Designing a minibinder against a Cellulosilyticum phage protein

The target was a phage protein from Cellulosilyticum, possibly a single domain of it: MINELMIGISQALDATFSDVEIHTDQIKQGLVEPCFFIMLLIPSQEQVLGPRFYRENTFDIHYFPKTDNTSEINDVADKLMNTLEYIKFDGGLLRGTKMHSETVAGVLHFFVDYNFHTIKDTITNPYMEQLKVKGKVRNSE

The starting binder was: NEDDFSEEERELRRRIRRLLKQLAVYGYKIEKYAEEFMPDAPQDYSPESLARIRRSLTPEQRAHAESLLAELERLVAELEQ

Predicted starting complex, target first:
Amino acid sequence: MINELMIGISQALDATFSDVEIHTDQIKQGLVEPCFFIMLLIPSQEQVLGPRFYRENTFDIHYFPKTDNTSEINDVADKLMNTLEYIKFDGGLLRGTKMHSETVAGVLHFFVDYNFHTIKDTITNPYMEQLKVKGKVRNSE
Amino acid sequence: NEDDFSEEERELRRRIRRLLKQLAVYGYKIEKYAEEFMPDAPQDYSPESLARIRRSLTPEQRAHAESLLAELERLVAELEQ
């Protein structure tokens, strides 16, 4: 799941920003600017009601600019708002929310959430599940 | 005033700036060094965002940040000699 989110983000960045390297593991000393570095902030999972859980995944997408000017940073931040609006995830699209940016020591930090609900399997009656399978087959069109 | 520095000193300053940028990724901002080595760099952030980043570091990331800080201090000391 988290690795799939990283892949979805990387694919979206690749589609918009050609020739910009994307890093996801650890910042290396030989970093060549410009580049992106994707970091997951603390993921959380909270029980909402019964078997329902809400997973919050806040990403900090760093852009190391080619120049130390605000114009380049603002341009990239604006593009990221559109680029990260939807990413590929779980065979569909997942919407990015709560987008905002900050700049620290000349590095753009673009924050975006990719959150989703999960339901832990609550089917506790295998007999009823077997009946649904048989009924579905007999009722199939 | 970078024009006044030797090539060796300019290279040390470039390495210091790179370390400061990498530390910022981990939510570390060292004000005295940022002011000295990156006076013109864009800055628009909240302290709460940096604190959140620092709380989110894995043990591996925290160890890496500590190694970057140690290297930064070493380079600054070398520059002052």

All structures and outcomes here were computed rather than measured, so every verdict on binding is a prediction drawn from a modeled interface.

1. The swap P42W came out far behind the starting design, our first template, in the prediction. The binder's loop residue Pro42 had rested against the target's Asp68 and Ile73 and made a backbone hydrogen bond with Gly106. Tryptophan lay against target Thr103 and Val104 instead, and binder Lys21, Ala24 and Ile53 lost contacts too. The large ring probably disturbed how the binder sat.

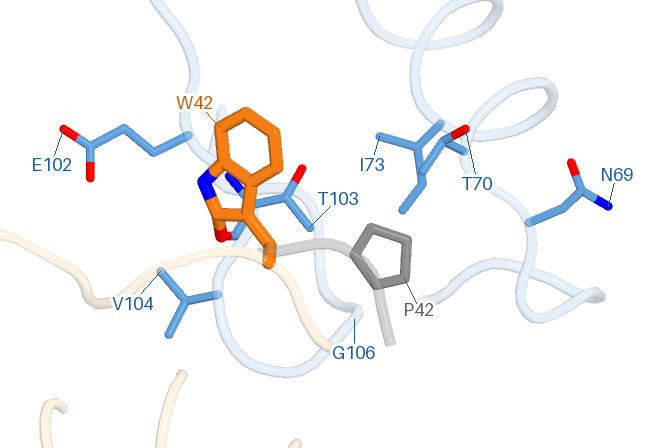
P42W near target Ile73, Thr103, Val104 and Gly106, with the old side chain gray, the new one orange and target residues blue. Dashes in these pictures mark polar contacts in a single prediction; a bond that most other predictions lack is treated as absent in the text.

2. K21V/Q22D/A24S/L50M also fell far behind. In the binder's first helix, Val21 still touched target Phe64 and Val107 but gave up lysine's salt bridges to Glu33 and Asp68, while Asp22 lost glutamine's hold on Ile27 and Lys28. Ser24 traded a hydrogen bond with target His109 for one with Val104, and Met50 stayed against Val104. The lost charge pairing was a plausible cause, but no swap could be singled out.

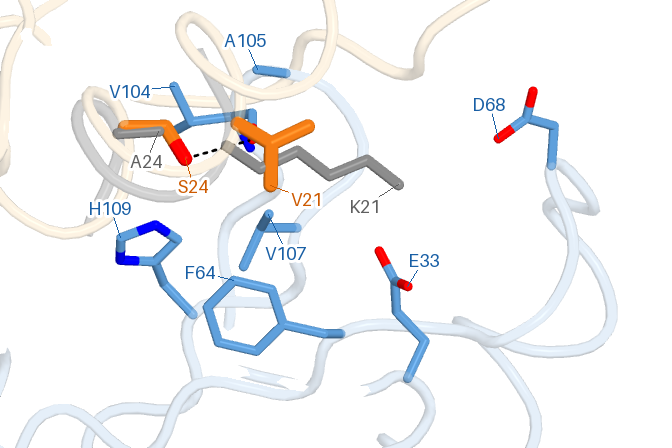
K21V and A24S with target Glu33, Phe64, Asp68, Val104 and His109.

3. With P42T, the prediction was about level with the template. Threonine kept the backbone bond to target Gly106 and replaced proline's packing with a hydrogen bond to Thr70 and contact with Thr103, though binder Arg52 lost its contacts. A small polar residue apparently fitted where tryptophan had not.

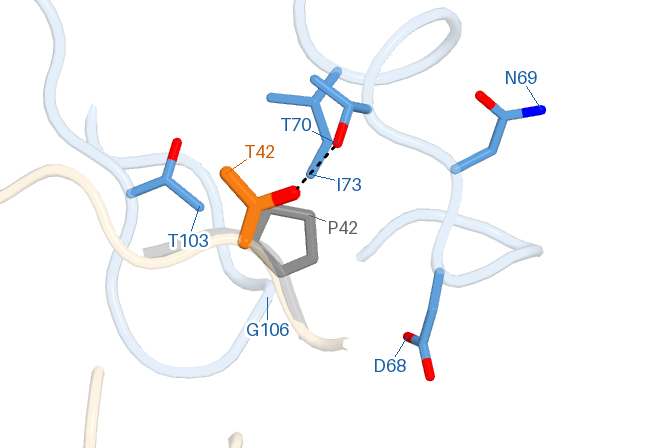
P42T beside target Thr70, Ile73, Thr103 and Gly106.

4. D44L came out behind. This binder loop position bonded to target Thr103 backbone to backbone, both before and after, so the contacts did not explain the loss. Leucine may have left a greasy side chain facing water with nothing to pack against.

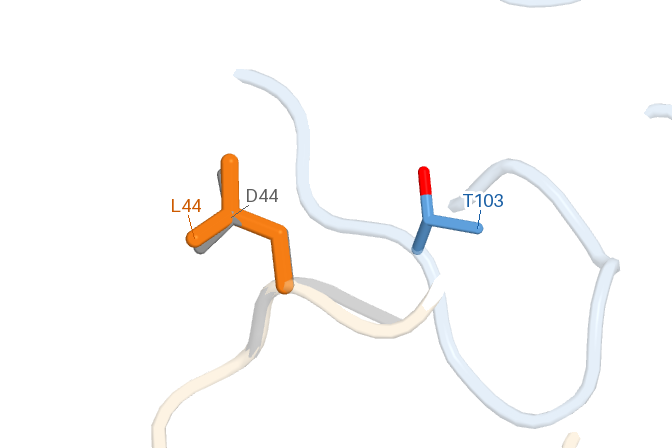
D44L next to target Thr103.

5. L50F landed far behind the template. In the binder's third helix, either side chain touched target Val104, but with phenylalanine, binder Ala24 lost its bond to His109 and binder Tyr45 its contact with Glu102. The rigid ring likely crowded its neighbors.

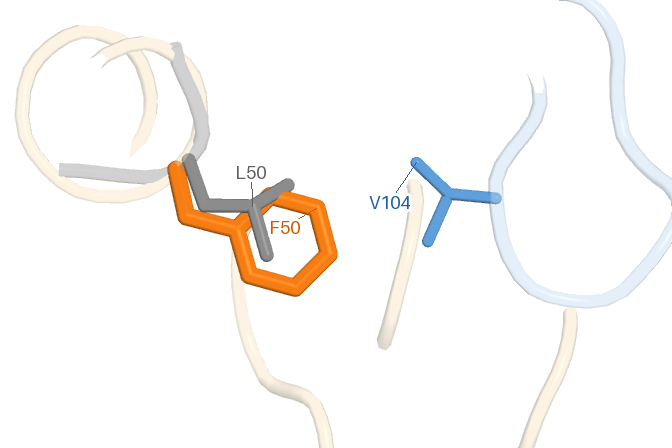
L50F and target Val104.

6. R55F finished behind in the prediction. Arginine and phenylalanine alike, on the binder's third helix, only grazed target Ile42. Binder Pro42 and Leu57 actually gained contacts, so the interface offered no clear reason for the setback.

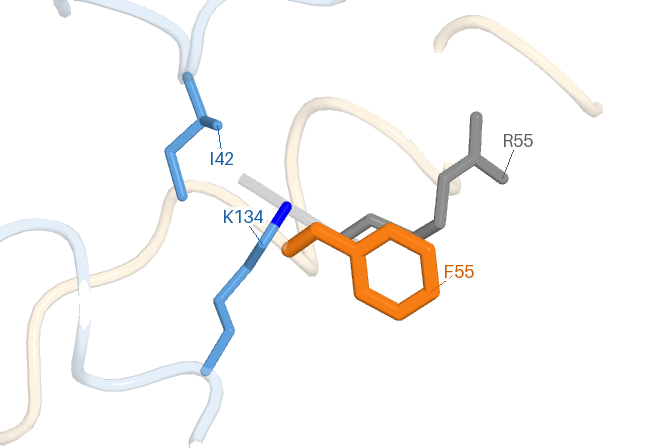
R55F with target Ile42 and Lys134.

7. D44E made no real difference. Glutamate preserved both the negative charge and the backbone bond to target Thr103, suggesting that a little extra length mattered little here.

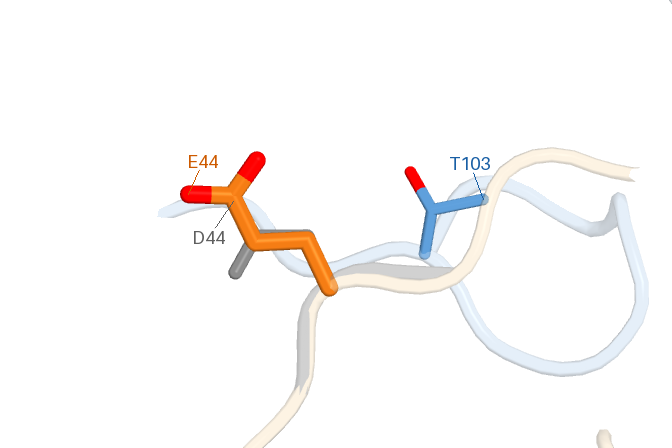
D44E alongside target Thr103.

8. D44N came out ahead and became the template. The backbone bond to target Thr103 was again unchanged. Elsewhere, binder Val25 reached target Met39 and binder Tyr26 reached Ile27, while binder Ser56 lost a hydrogen bond to Ile42. Taken with leucine and glutamate, this suggested that position 44 did best when polar but uncharged, perhaps because the target's acidic Glu102 lay nearby.

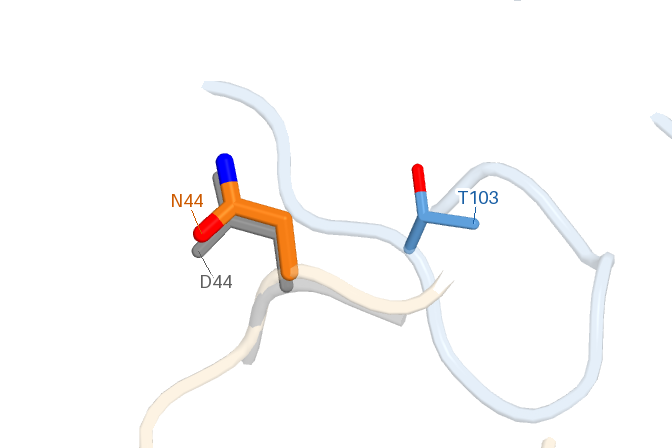
D44N beside target Thr103.

9. A41V ended roughly even with the new template. In the binder's loop, alanine had only brushed target Ala105 and Gly106, whereas valine packed against Asp68 and Ala105. However, binder Lys21 lost target Phe64 and binder Tyr26 lost Met39, which may have canceled the gain. We kept alanine.

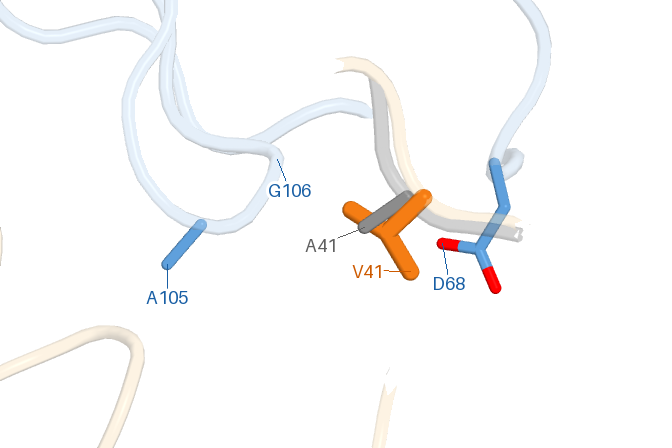
A41V with target Asp68, Ala105 and Gly106.

10. The prediction put A24T/A41M/Q43R/N44D far behind. Binder Thr24 bonded to target His109 through its side chain but lost the backbone bond, Met41 leaned on Asp68 and Gly106, and Arg43 hardly met the target. Restoring Asp44 undid the earlier gain, and the contacts of binder Val25 and Tyr26 with target Met39 disappeared. That reversal probably contributed, though the blame could not be divided.

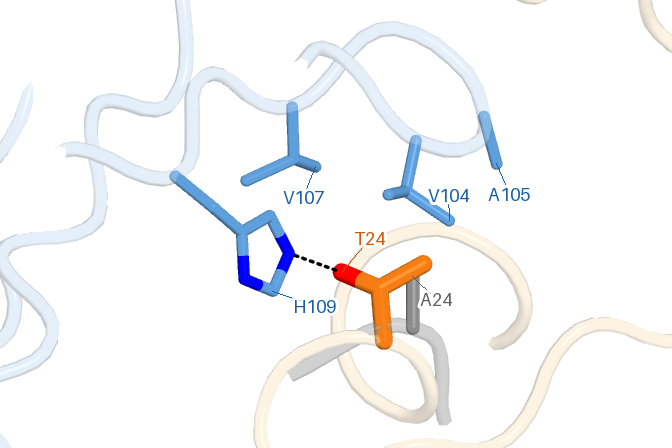
A24T with target Val104, Ala105, Val107 and His109.

11. L19Y left the prediction essentially unchanged. Leucine, in the binder's first helix, had made no lasting target contact, and tyrosine reached the target's loop residue Gln29. That added touch was not enough to change the template.

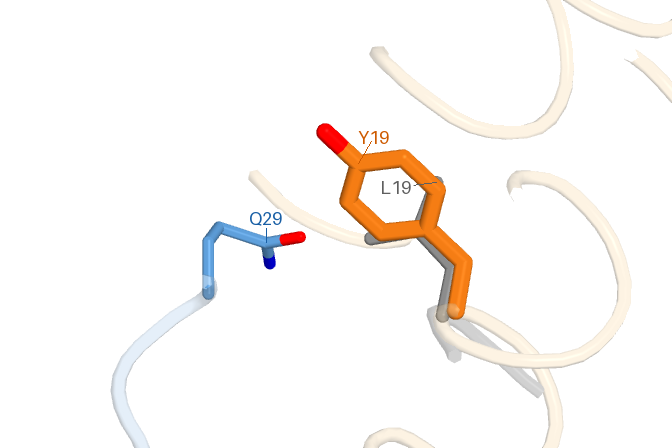
L19Y near target Gln29.

12. Y45P came out far behind. Binder Tyr45 had lain across the target strand at Glu102, Thr103 and Val104, while proline reached only Val104. Binder Val25 and Tyr26 lost packing as well. The loop probably needed tyrosine's broad surface, and proline may also have constrained its backbone unfavorably.

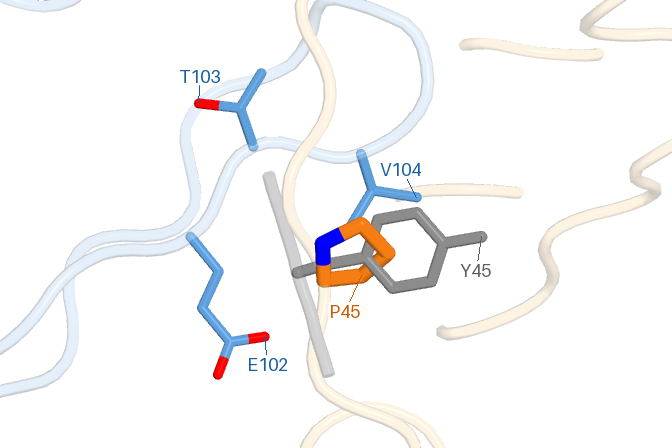
Y45P with target Glu102, Thr103 and Val104.

13. A24S moved ahead in the prediction and was carried forward alongside D44N. Serine kept alanine's packing on target Val104 and its backbone bond to His109, then added a side-chain hydrogen bond to that histidine. Binder His64 also gained a bond to target Gln26. The small hydroxyl seemed to add a partner without displacing anything, and this swap had probably not caused the loss in trial 2.

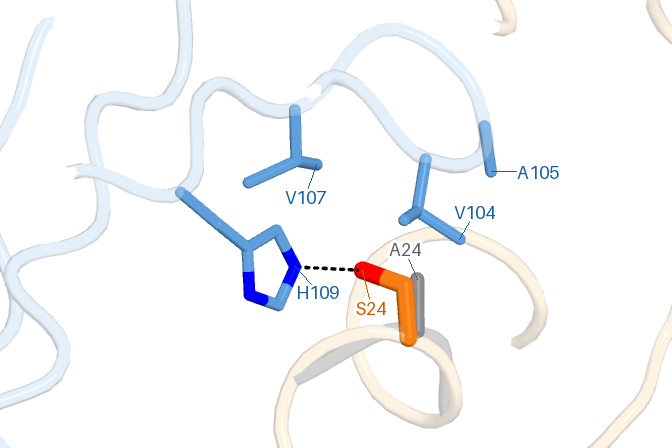
A24S beside target Val104, Ala105, Val107 and His109.

14. K21E dropped far behind the template. Binder Lys21 had paired its charge with target Glu33 and laid its carbon chain against Phe64 and Val107. With glutamate, no reliable bound arrangement was predicted, so there were no new contacts to read. Repulsion from the target's Glu33 and Asp68 was the likely explanation.

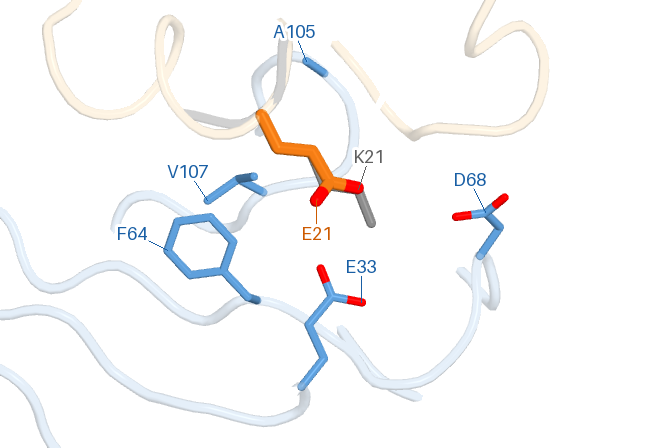
K21E, overlaid on the earlier design's pose, with target Glu33, Phe64, Asp68 and Val107.

15. P42E came out about level, and proline stayed. Glutamate kept contact with target Thr103 but lost Thr70, Ile73 and the backbone bond to Gly106. Those contacts were apparently dispensable, which pointed to tryptophan's bulk as the trouble in trial 1.

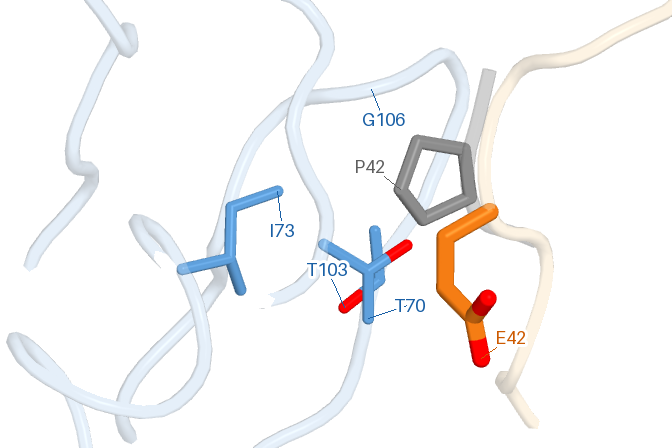
P42E with target Thr70, Ile73, Thr103 and Gly106.

16. Q22L/K29A/I30H/A34L came out ahead and became the template. Binder Gln22 had packed only against target Ile27, whereas leucine also covered Lys28, Gln29 and Phe64. Leu34, in the second helix, newly reached target Ala105, while the loop residues Ala29 and His30 made little or no contact. Binder Arg18 took over the salt bridge to target Glu33 from Lys21, and binder Leu68 gained Gln29 as Val25 lost Ile27. Wider nonpolar packing was a reasonable explanation, but no swap was tested alone.

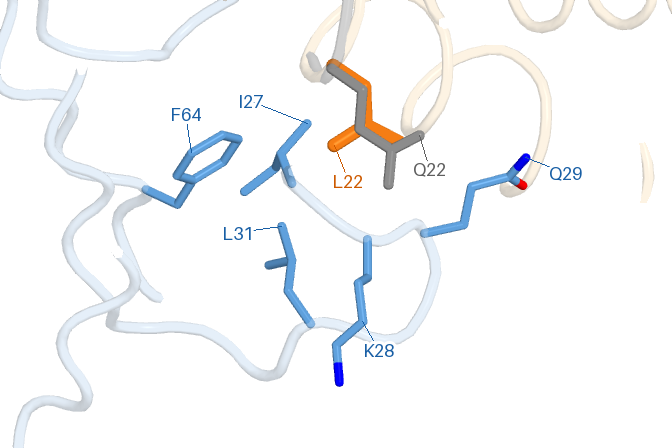
Q22L with target Ile27, Lys28, Gln29, Leu31 and Phe64.

That design, carrying Q22L/A24S/K29A/I30H/A34L/D44N, was the best overall and came out far ahead of the start, with a confidently predicted interface: NEDDFSEEERELRRRIRRLLKLLSVYGYAHEKYLEEFMPDAPQNYSPESLARIRRSLTPEQRAHAESLLAELERLVAELEQ

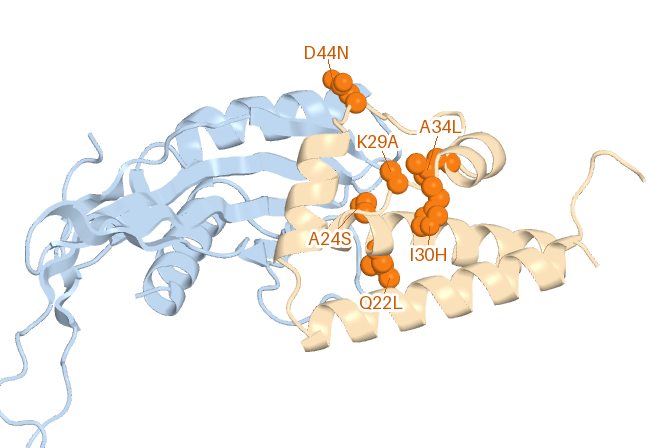
The final complex, with the target pale blue, the binder pale orange and side chains that differ from the start as orange spheres.

So what did this target want? Along the binder's first helix, the predictions favored positive charge facing the target's acids, with Lys21 finally paired to Asp68 and Arg18 to Glu33. They favored a small hydroxyl at position 24 for target His109. Binder Val25 covered the target's Phe37, Met39, His62 and Phe64, although it was never varied, and the neighboring Leu22 was supported only as part of a group.

In the binder's loop, the predictions favored a neutral, polar Asn44 and the broad ring of Tyr45 along the target strand from Glu102 to Val104. Position 42 accepted proline, threonine or glutamate. In the third helix, leucine at 50 and arginine at 55 were preferred to phenylalanine, while the untested Arg52, Ile53 and Ser56 gathered around target Leu41.

The predictions argued against an acid at binder position 21, leucine at 44, proline at 45 and bulky rings at 42, 50 or 55. Simply adding a contact, as at positions 19 and 41, brought no predicted gain.